# Fitting a minibinder to a DJ-1/PfpI/YhbO family protein

A tyrosine sits in a loop just ahead of a leucine-rich β-strand, the only tyrosine in the site examined here. It belongs to the target, a bacterial deglycase/protease of the DJ-1/PfpI/YhbO family, and our starting point is an 84-residue minibinder modelled against that strand and its surroundings. Every structure and binding effect described here is computed, and none has been measured.

Target sequence, possibly one domain of the protein: EKDLFVNTDARMQGLRAEDYDLLLVPGGTVNADTLRQDSEARRLVREFSDAGKTVAAICHGPWLLIDAGVARGKTLTSYSSVRIDLTNAGADWVDTRVKVCPANGWTLITSRNPGDLQAFNEAIGEALQAAT

Starting binder: MKYVKILIIVNDPEDEDGEPFAIVLEHEEPEILKLLDKLLEEGLAAFLDFVAENGLPVSVDTEDDSPEEIAEKIKAAIKAKLAQ

A model of the two together, with the target as the first chain:
């Protein structure tokens, strides 16, 4: 079927990166702060990175990358207030609408805020085409 | 056209503390980008309303309901799965 499928089985436990083309980590301060503390969210990010699959994170979403231990060595952007956290974690922070970083064998797509969504979505679209 | 699967991990900032969940979007690439804008710019509630208004397929039986009823069923299904 070509229809959009929205899966309401909401548990992250047991999900495997091999079954998906891209992991998306939305922003939102409360959302991102909760995600970075969740062990299954951290596991999924690590599994995507270990499998060489694409992760896209926007605004405060990159906080999760720090707690998952995968920010080091990446070049990325984020909401401005997250900059120092990412720098302290060993990432190279840049001020740009979107950054696509292939370092460490996996692709990371990041943007700063919803004003960057056009560039963010274009990069996601390109990554999805390349994954095929 | 390519069929793609995007995994989204998110927490509902208005409803739950400490129970993040996953949403899976499977579709031809161009259509899925429209949904990302709803979620990322307008938030989870607007995203669920958009899904309901467009009659998009979900795992619950929602095809005969109004858009509001579909959004409520999706939220309820997510909360029920998290409670397990």
């Amino acid at each position: 079927e070509k229809d959009l499928f929205v899966n309401t089985d909401a548990r992250m436990q047991g999900l495997r990166a091999e079954d998906y083309d891209l992991l998306l980590v939305p922003g939102g301060t409360v959302n991102a702060d909760t995600l970075r503390q969740d062990s299954e969210a951290r596991r999924l990010v690590r599994e995507f990175s270990d499998a060489g699959k694409t992760v896209a994170a926007i605004c405060h979403g990159p906080w999760l990358l720090i707690d998952a231990g995968v920010a080091r060595g990446k070049t990325l952007t984020s909401y401005s207030s997250v900059r120092i956290d990412l720098t302290n974690a060993g990432a190279d922070w840049v001020d740009t609408r979107v950054k696509v970083c292939p370092a460490n064998g996996w692709t990371l797509i990041t943007s700063r805020n919803p004003g960057d969504l056009q560039a963010f979505n274009e990069a996601i679209g390109e990554a999805l085409q390349a994954a095929t | 056209m390519k069929y793609v699967k995007i995994l989204i991990i998110v927490n509902d900032p208005e409803d739950e503390d400490g129970e993040p969940f996953a949403i899976v979007l499977e579709h031809e690439e161009p259509e899925i980008l429209k949904l990302l804008d709803k979620l990322l710019e307008e938030g989870l509630a607007a995203f669920l309303d958009f899904v309901a208004e467009n009659g998009l397929p979900v795992s619950v039986d929602t095809e005969d309901d109004s858009p509001e009823e579909i959004a409520e069923k999706i939220k309820a299904a997510i909360k029920a799965k998290l409670a397990q």

The binder's first strand pairs with the target's strand through backbone hydrogen bonds, while its first helix lies against the target's C-terminal helix. All changes are in the binder. Each mutant is built from, and compared with, the working design, meaning the best so far.

## I23M and L35K

Predicted affinity falls with I23M and L35K. In the binder's second strand, Ile23 only grazes the target, whereas methionine reaches target Thr8. In the first helix, lysine gives up the contact that Leu35 makes with target Leu4. Losing that hydrophobic pairing may be the cost, though the two changes cannot be separated.

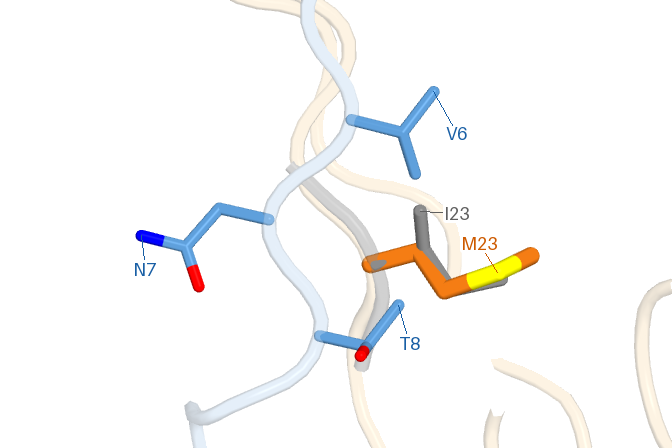
I23M near target Val6, Asn7 and Thr8, with the old side chain gray, the new one orange and target residues blue. Each close-up shows one of several predicted models, with close polar atoms joined by dashes; the discussion ignores those that don't recur across predictions.

## E31L and D61Y

The mutant carrying E31L and D61Y comes out ahead in the prediction. Binder position 31, in the first helix, makes no lasting target contact with either side chain. Neither does Asp61 in the third strand, but tyrosine there lies against target Arg11 and Leu15. A ring can cover both leucine and the aliphatic stem of arginine, making it a plausible, though unisolated, source of the gain. Both changes enter the working design.

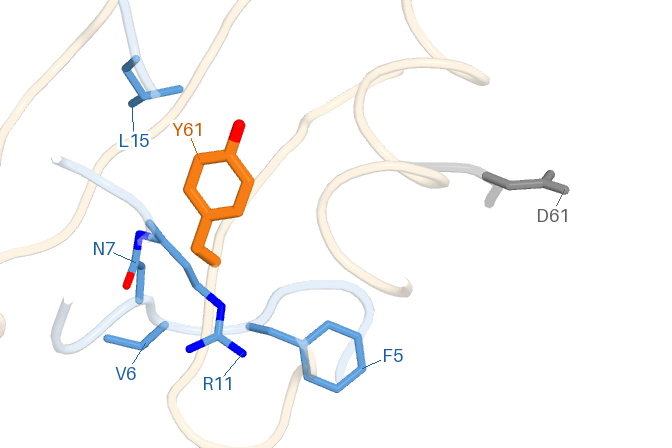
D61Y near target Arg11 and Leu15, with the old binder laid onto the new pose.

## I6F, L7F and A52M

Together, I6F, L7F and A52M are expected to reduce affinity sharply. In the binder's pairing strand, Phe6 keeps target Leu22 and Leu128 and adds Ile124, while Phe7 retains the partners of Leu7. Met52, in the second helix, newly reaches target Asp3 and Leu4. These contacts do not explain the drop, although the larger side chains might crowd the interface.

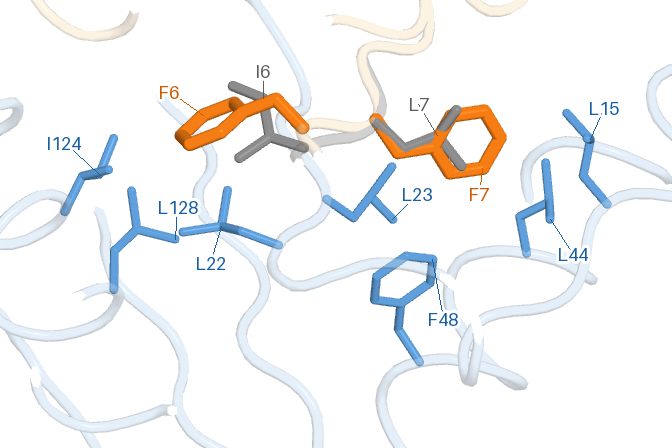
L7F and I6F among target Leu15, Leu22, Leu23, Leu44, Phe48, Ile124 and Leu128.

## I6W, A22V and D37E

The calculation disfavors the combination of I6W, A22V and D37E. Binder Ile6 bridges target Leu22 and Leu128, but tryptophan keeps only Leu22. Val22 in the binder's second strand gains target Met12 and Leu15 as binder Leu7 loses Leu15, and the first helix's faint contacts at position 37 disappear. A bulky ring may fit position 6 poorly.

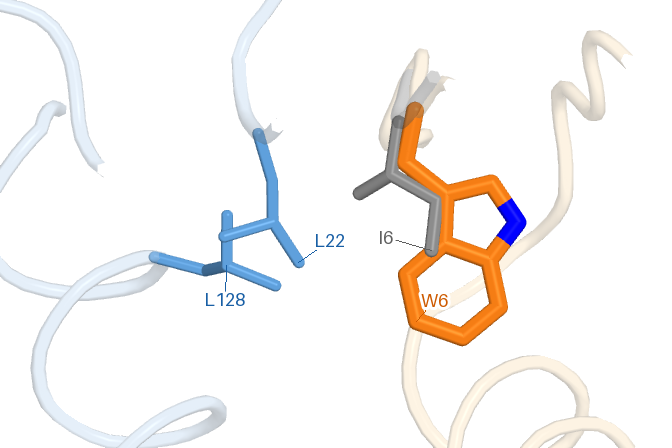
I6W beside target Leu22 and Leu128.

## F21K, E29D and D65T

With F21K, E29D and D65T, predicted binding is greatly reduced. Lys21 in the binder's second strand trades a glancing contact with target Met12 for one with Asp9. In the first helix, Glu29 touches target Gly125 and hydrogen-bonds to Gln129, but the shorter aspartate hardly reaches Gln129. The loop change at 65 removes a backbone hydrogen bond with target Arg11, and binder Lys2 loses bonds to the target's last helix. Several losses may be adding up.

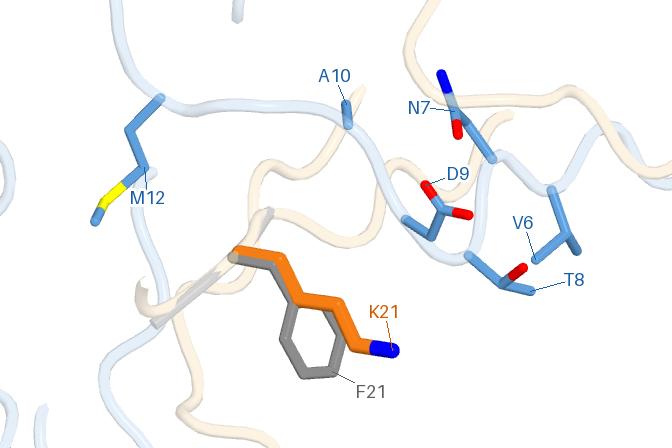
F21K beside the target stretch from Val6 to Met12.

## L40G and E41A

L40G with E41A comes out far behind in the prediction. Leu40, on the binder's first helix, fills a hydrophobic pocket formed by target Leu24, Pro26, Leu117 and Phe120, and glycine leaves it empty. Ala41 loses the glutamate's contact with target Leu117, and the binder shifts position. The vacant pocket is a likely contributor, as is glycine's tendency to loosen a helix.

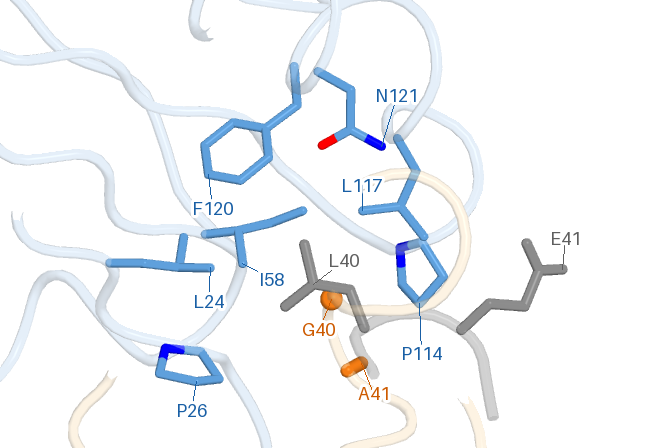
L40G and E41A facing target Leu24, Pro26, Pro114, Leu117 and Phe120.

## P20R and Y61Q

Predicted affinity falls steeply for P20R and Y61Q. The binder's loop residue Pro20 rests against target Thr34, Leu35 and Asp38. Arginine forms a salt bridge with Asp38 and reaches Met12, but abandons the other two. Gln61 also loses the tyrosine's hold on target Arg11 and Leu15. The new charge pair apparently cannot repay the lost packing.

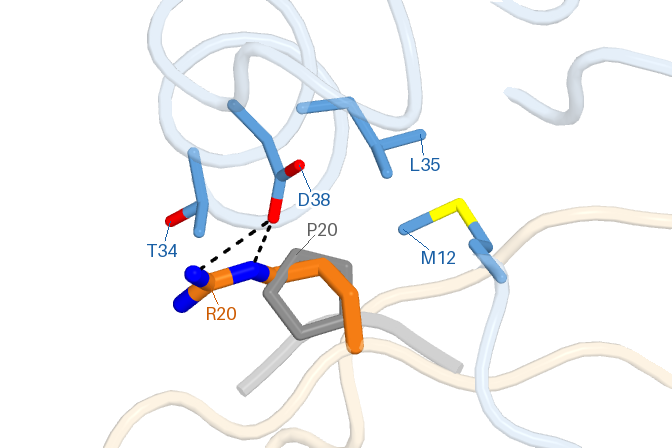
P20R near target Met12, Thr34, Leu35 and Asp38.

## F21V, E29D and T62E

The set F21V, E29D and T62E is strongly disfavored by the calculation. Binder Val21 picks up target Ala10, while the loop residue Glu62 loses the threonine's light touch on target Arg11. Binder Asp29 again lacks the hydrogen bond to target Gln129, and binder Lys2 again lets go of that helix. The repetition casts suspicion on E29D without isolating it.

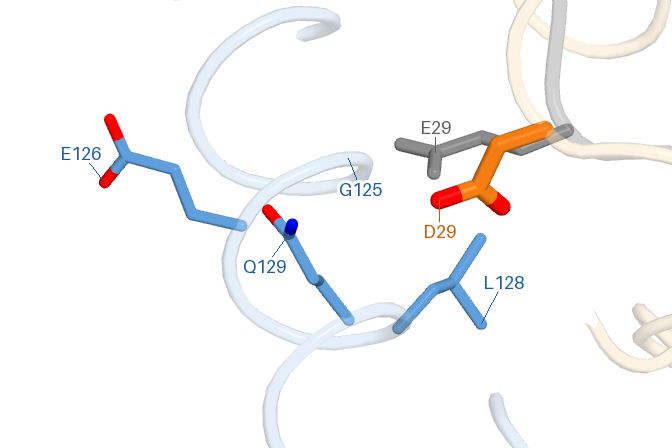
E29D opposite target Gly125, Glu126, Leu128 and Gln129.

## E29I

E29I on its own is expected to enhance affinity. The binder gives up its glutamate's hydrogen bond to target Gln129, and isoleucine instead nestles against Leu128 and Gln129. Nearby, binder Leu33 gains target Asn121. Compact nonpolar packing seems to be worth more here than a hydrogen bond that water can also supply. Ile29 joins the working design.

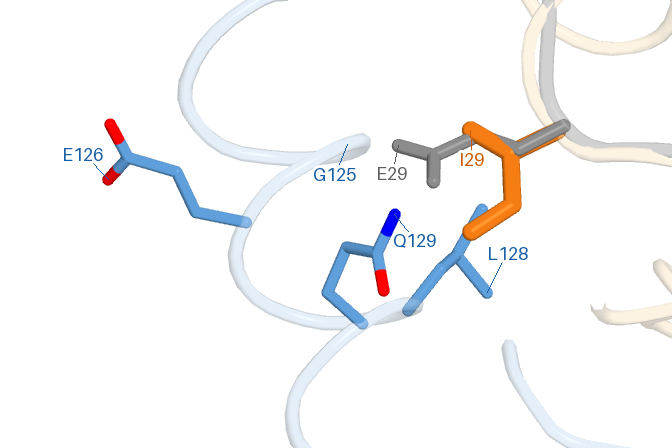
E29I beside target Gly125, Glu126, Leu128 and Gln129.

## N11T

Predicted binding is essentially unchanged by N11T. In the loop after the binder's first strand, threonine keeps the backbone hydrogen bond to target Asn31 and the contact with Thr34, and adds a side-chain bond to Asn31. That addition brings no evident gain, so Asn11 stays.

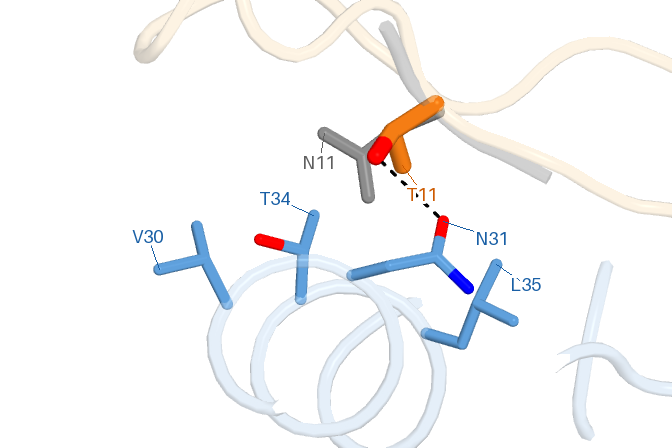
N11T near target Val30, Asn31, Thr34 and Leu35.

## V4R, I9G and L36A

V4R, I9G and L36A together lower predicted affinity. Arg4, in the binder's first strand, keeps target Leu128 and adds Asp21 and Ala131. Further along, Gly9 preserves the backbone pairing with target Leu24 but loses the isoleucine's contacts with Leu23, Val25 and Ala41. In the first helix, Ala36 no longer reaches target Ile124. Backbone pairing seems unable to make up for missing hydrophobic side chains.

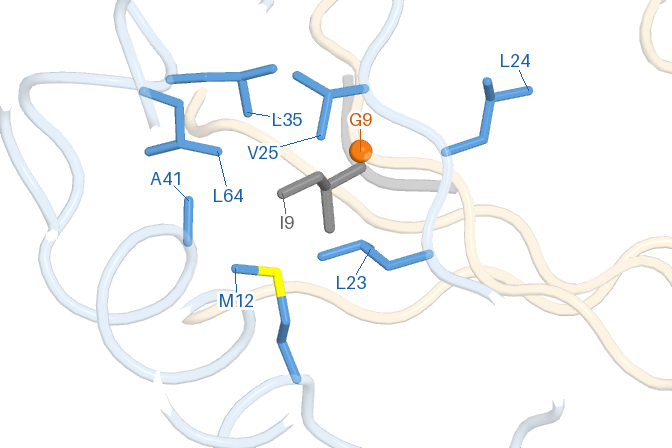
I9G near target Leu23, Leu24, Val25 and Ala41.

## L7F, P20F and F21T

A large drop in predicted affinity follows L7F, P20F and F21T. Binder Phe7 gains target Ala10 and Met12 but loses Phe48. Phe20 adds target Met12 to the proline's partners, and Thr21 only brushes target Thr8. The binder shifts, and its Ile9 loses target Val25 and Ala41. The new rings may be displacing existing packing, though L7F is again not tested alone.

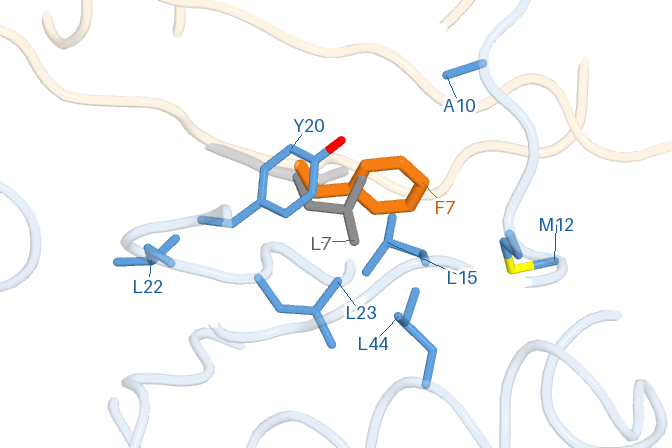
L7F among target Ala10, Met12, Leu15, Tyr20, Leu22, Leu23 and Leu44.

## Y3R, E26D and L56I

Predicted binding is improved by Y3R, E26D and L56I. These positions lie in the binder's first strand, second strand and a loop, and none holds a consistent target contact before or after. Elsewhere, binder Val4 gains target Asp21, while binder Glu68 comes near the like-charged target Asp9. The contacts offer no clear explanation. All three changes pass into the working design.

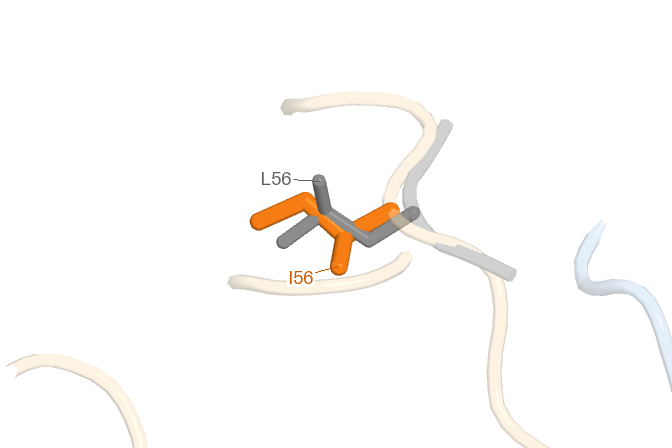
L56I, with no target residue close enough to be drawn.

## N11T with Arg3, Asp26 and Ile56

In this background, N11T leaves predicted affinity about level. The threonine again adds a hydrogen bond to target Asn31, while binder Pro13 slips off target Val30. Either small polar residue appears adequate, and the working design keeps asparagine.

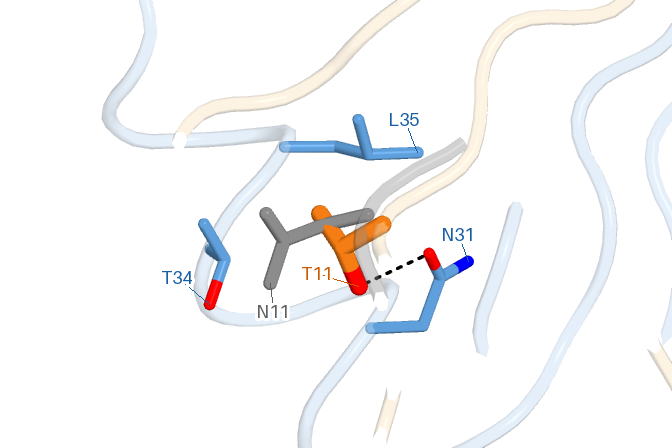
N11T beside target Asn31, Thr34 and Leu35.

## I8V, I29Y and E41P

The mutant with I8V, I29Y and E41P lands well behind in the prediction. Val8 in the binder's first strand still touches target Leu24 and Pro26, and Pro41 still touches target Leu117. Binder Tyr29 keeps target Gln129 but exchanges Leu128 for Gly125. That exchange may matter, and proline, lacking a backbone NH, may also distort the binder's helix.

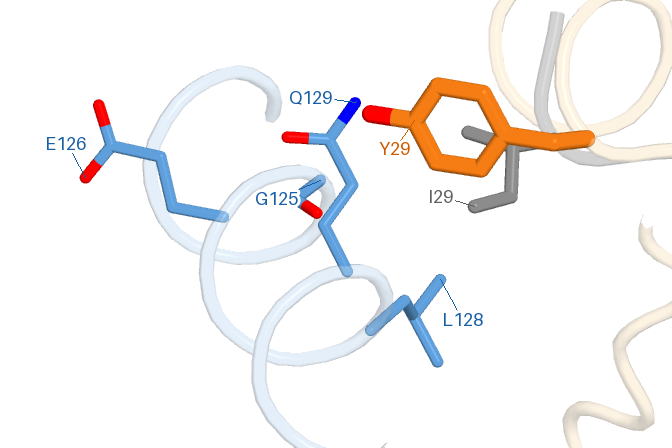
I29Y against target Gly125, Glu126, Leu128 and Gln129.

## V24T and D64A

V24T with D64A makes little difference to predicted binding. Thr24, in the binder's second strand, keeps the valine's contact with target Tyr20 and adds a hydrogen bond to it. Loop position 64 only skims target Arg11 with either side chain. Neither change is kept.

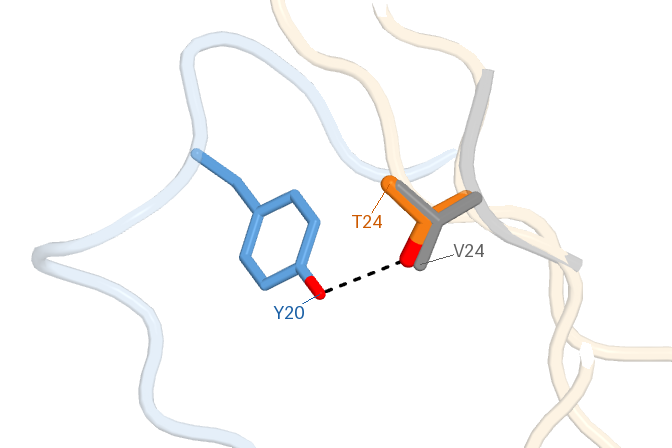
V24T next to target Tyr20.

## L40R

L40R is disfavored by the calculation. Of the leucine's partners, arginine retains only target Leu117, losing Leu24, Pro26 and Phe120. Burying a charge among nonpolar residues is costly, and both this single change and the earlier glycine mutant suggest that the pocket needs a hydrophobic occupant.

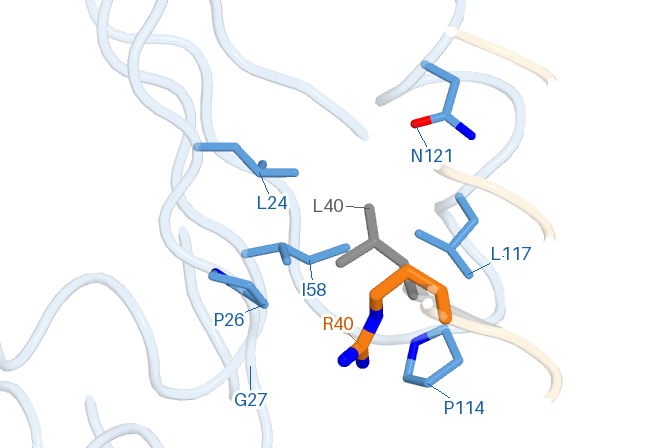
L40R near target Leu24, Pro26, Pro114, Leu117 and Asn121.

## V24T

Alone, V24T leaves predicted binding much the same. The threonine touches target Tyr20, this time without the hydrogen bond. Valine and threonine have similar branched shapes, which may be what matters here. Binder Val24 remains.

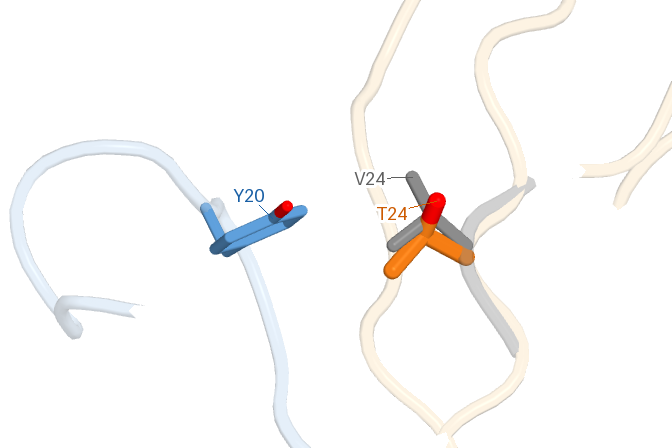
V24T alongside target Tyr20.

## I32V

Predicted affinity holds roughly steady with I32V. Both side chains, on the binder's first helix, make only marginal contact with target Leu128, so removing a methyl group probably costs little. The working design retains Ile32.

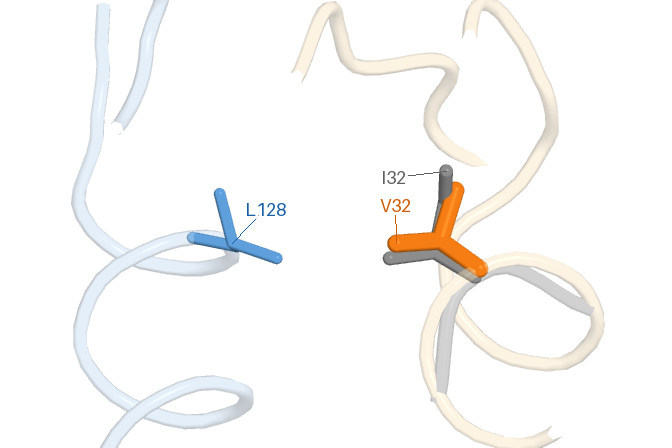
I32V near target Leu128.

## The resulting design

The best design overall carries Y3R, E26D, E29I, E31L, L56I and D61Y. Its predicted binding is far better than that of the starting binder, and its interface is modelled with confidence.

Final binder: MKRVKILIIVNDPEDEDGEPFAIVLDHEIPLILKLLDKLLEEGLAAFLDFVAENGIPVSVYTEDDSPEEIAEKIKAAIKAKLAQ

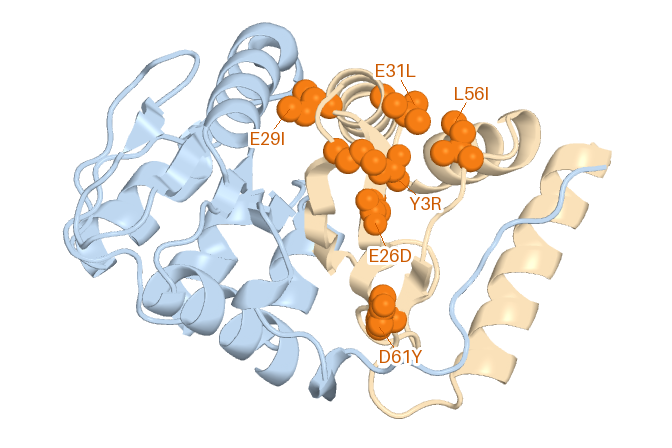
The whole final complex, with the target pale blue, the binder pale orange and side chains that differ from the start as orange spheres.

## What this target asks of a binder

The predictions favor a binder strand whose backbone pairs with target Asp21, Leu22 and Leu24, with aliphatic side chains on both faces. Binder Leu7 and Ile9 cover the face around target Leu23, while Ile6 and Ile8 cover the other. Mutants with aromatic rings at 6 or 7, or glycine at 9, all fall behind in the prediction, though always alongside other changes.

On the binder's first helix, single changes give the clearest guidance. The calculation prefers leucine at 40 for the pocket of target Leu24, Pro26, Leu117 and Phe120, and isoleucine at 29 against target Leu128 and Gln129. Less directly, it supports binder Tyr61 over target Arg11 and Leu15, and binder Pro20 against target Thr34 and Leu35.

Binder positions 11, 24 and 32 tolerate the conservative changes tried, and extra hydrogen bonds at 11 or 24 bring no predicted gain. The predictions argue against a charge at 40 and, more tentatively, against aspartate or tyrosine at 29, glycine or proline in the first helix, and trading hydrophobic packing for a salt bridge.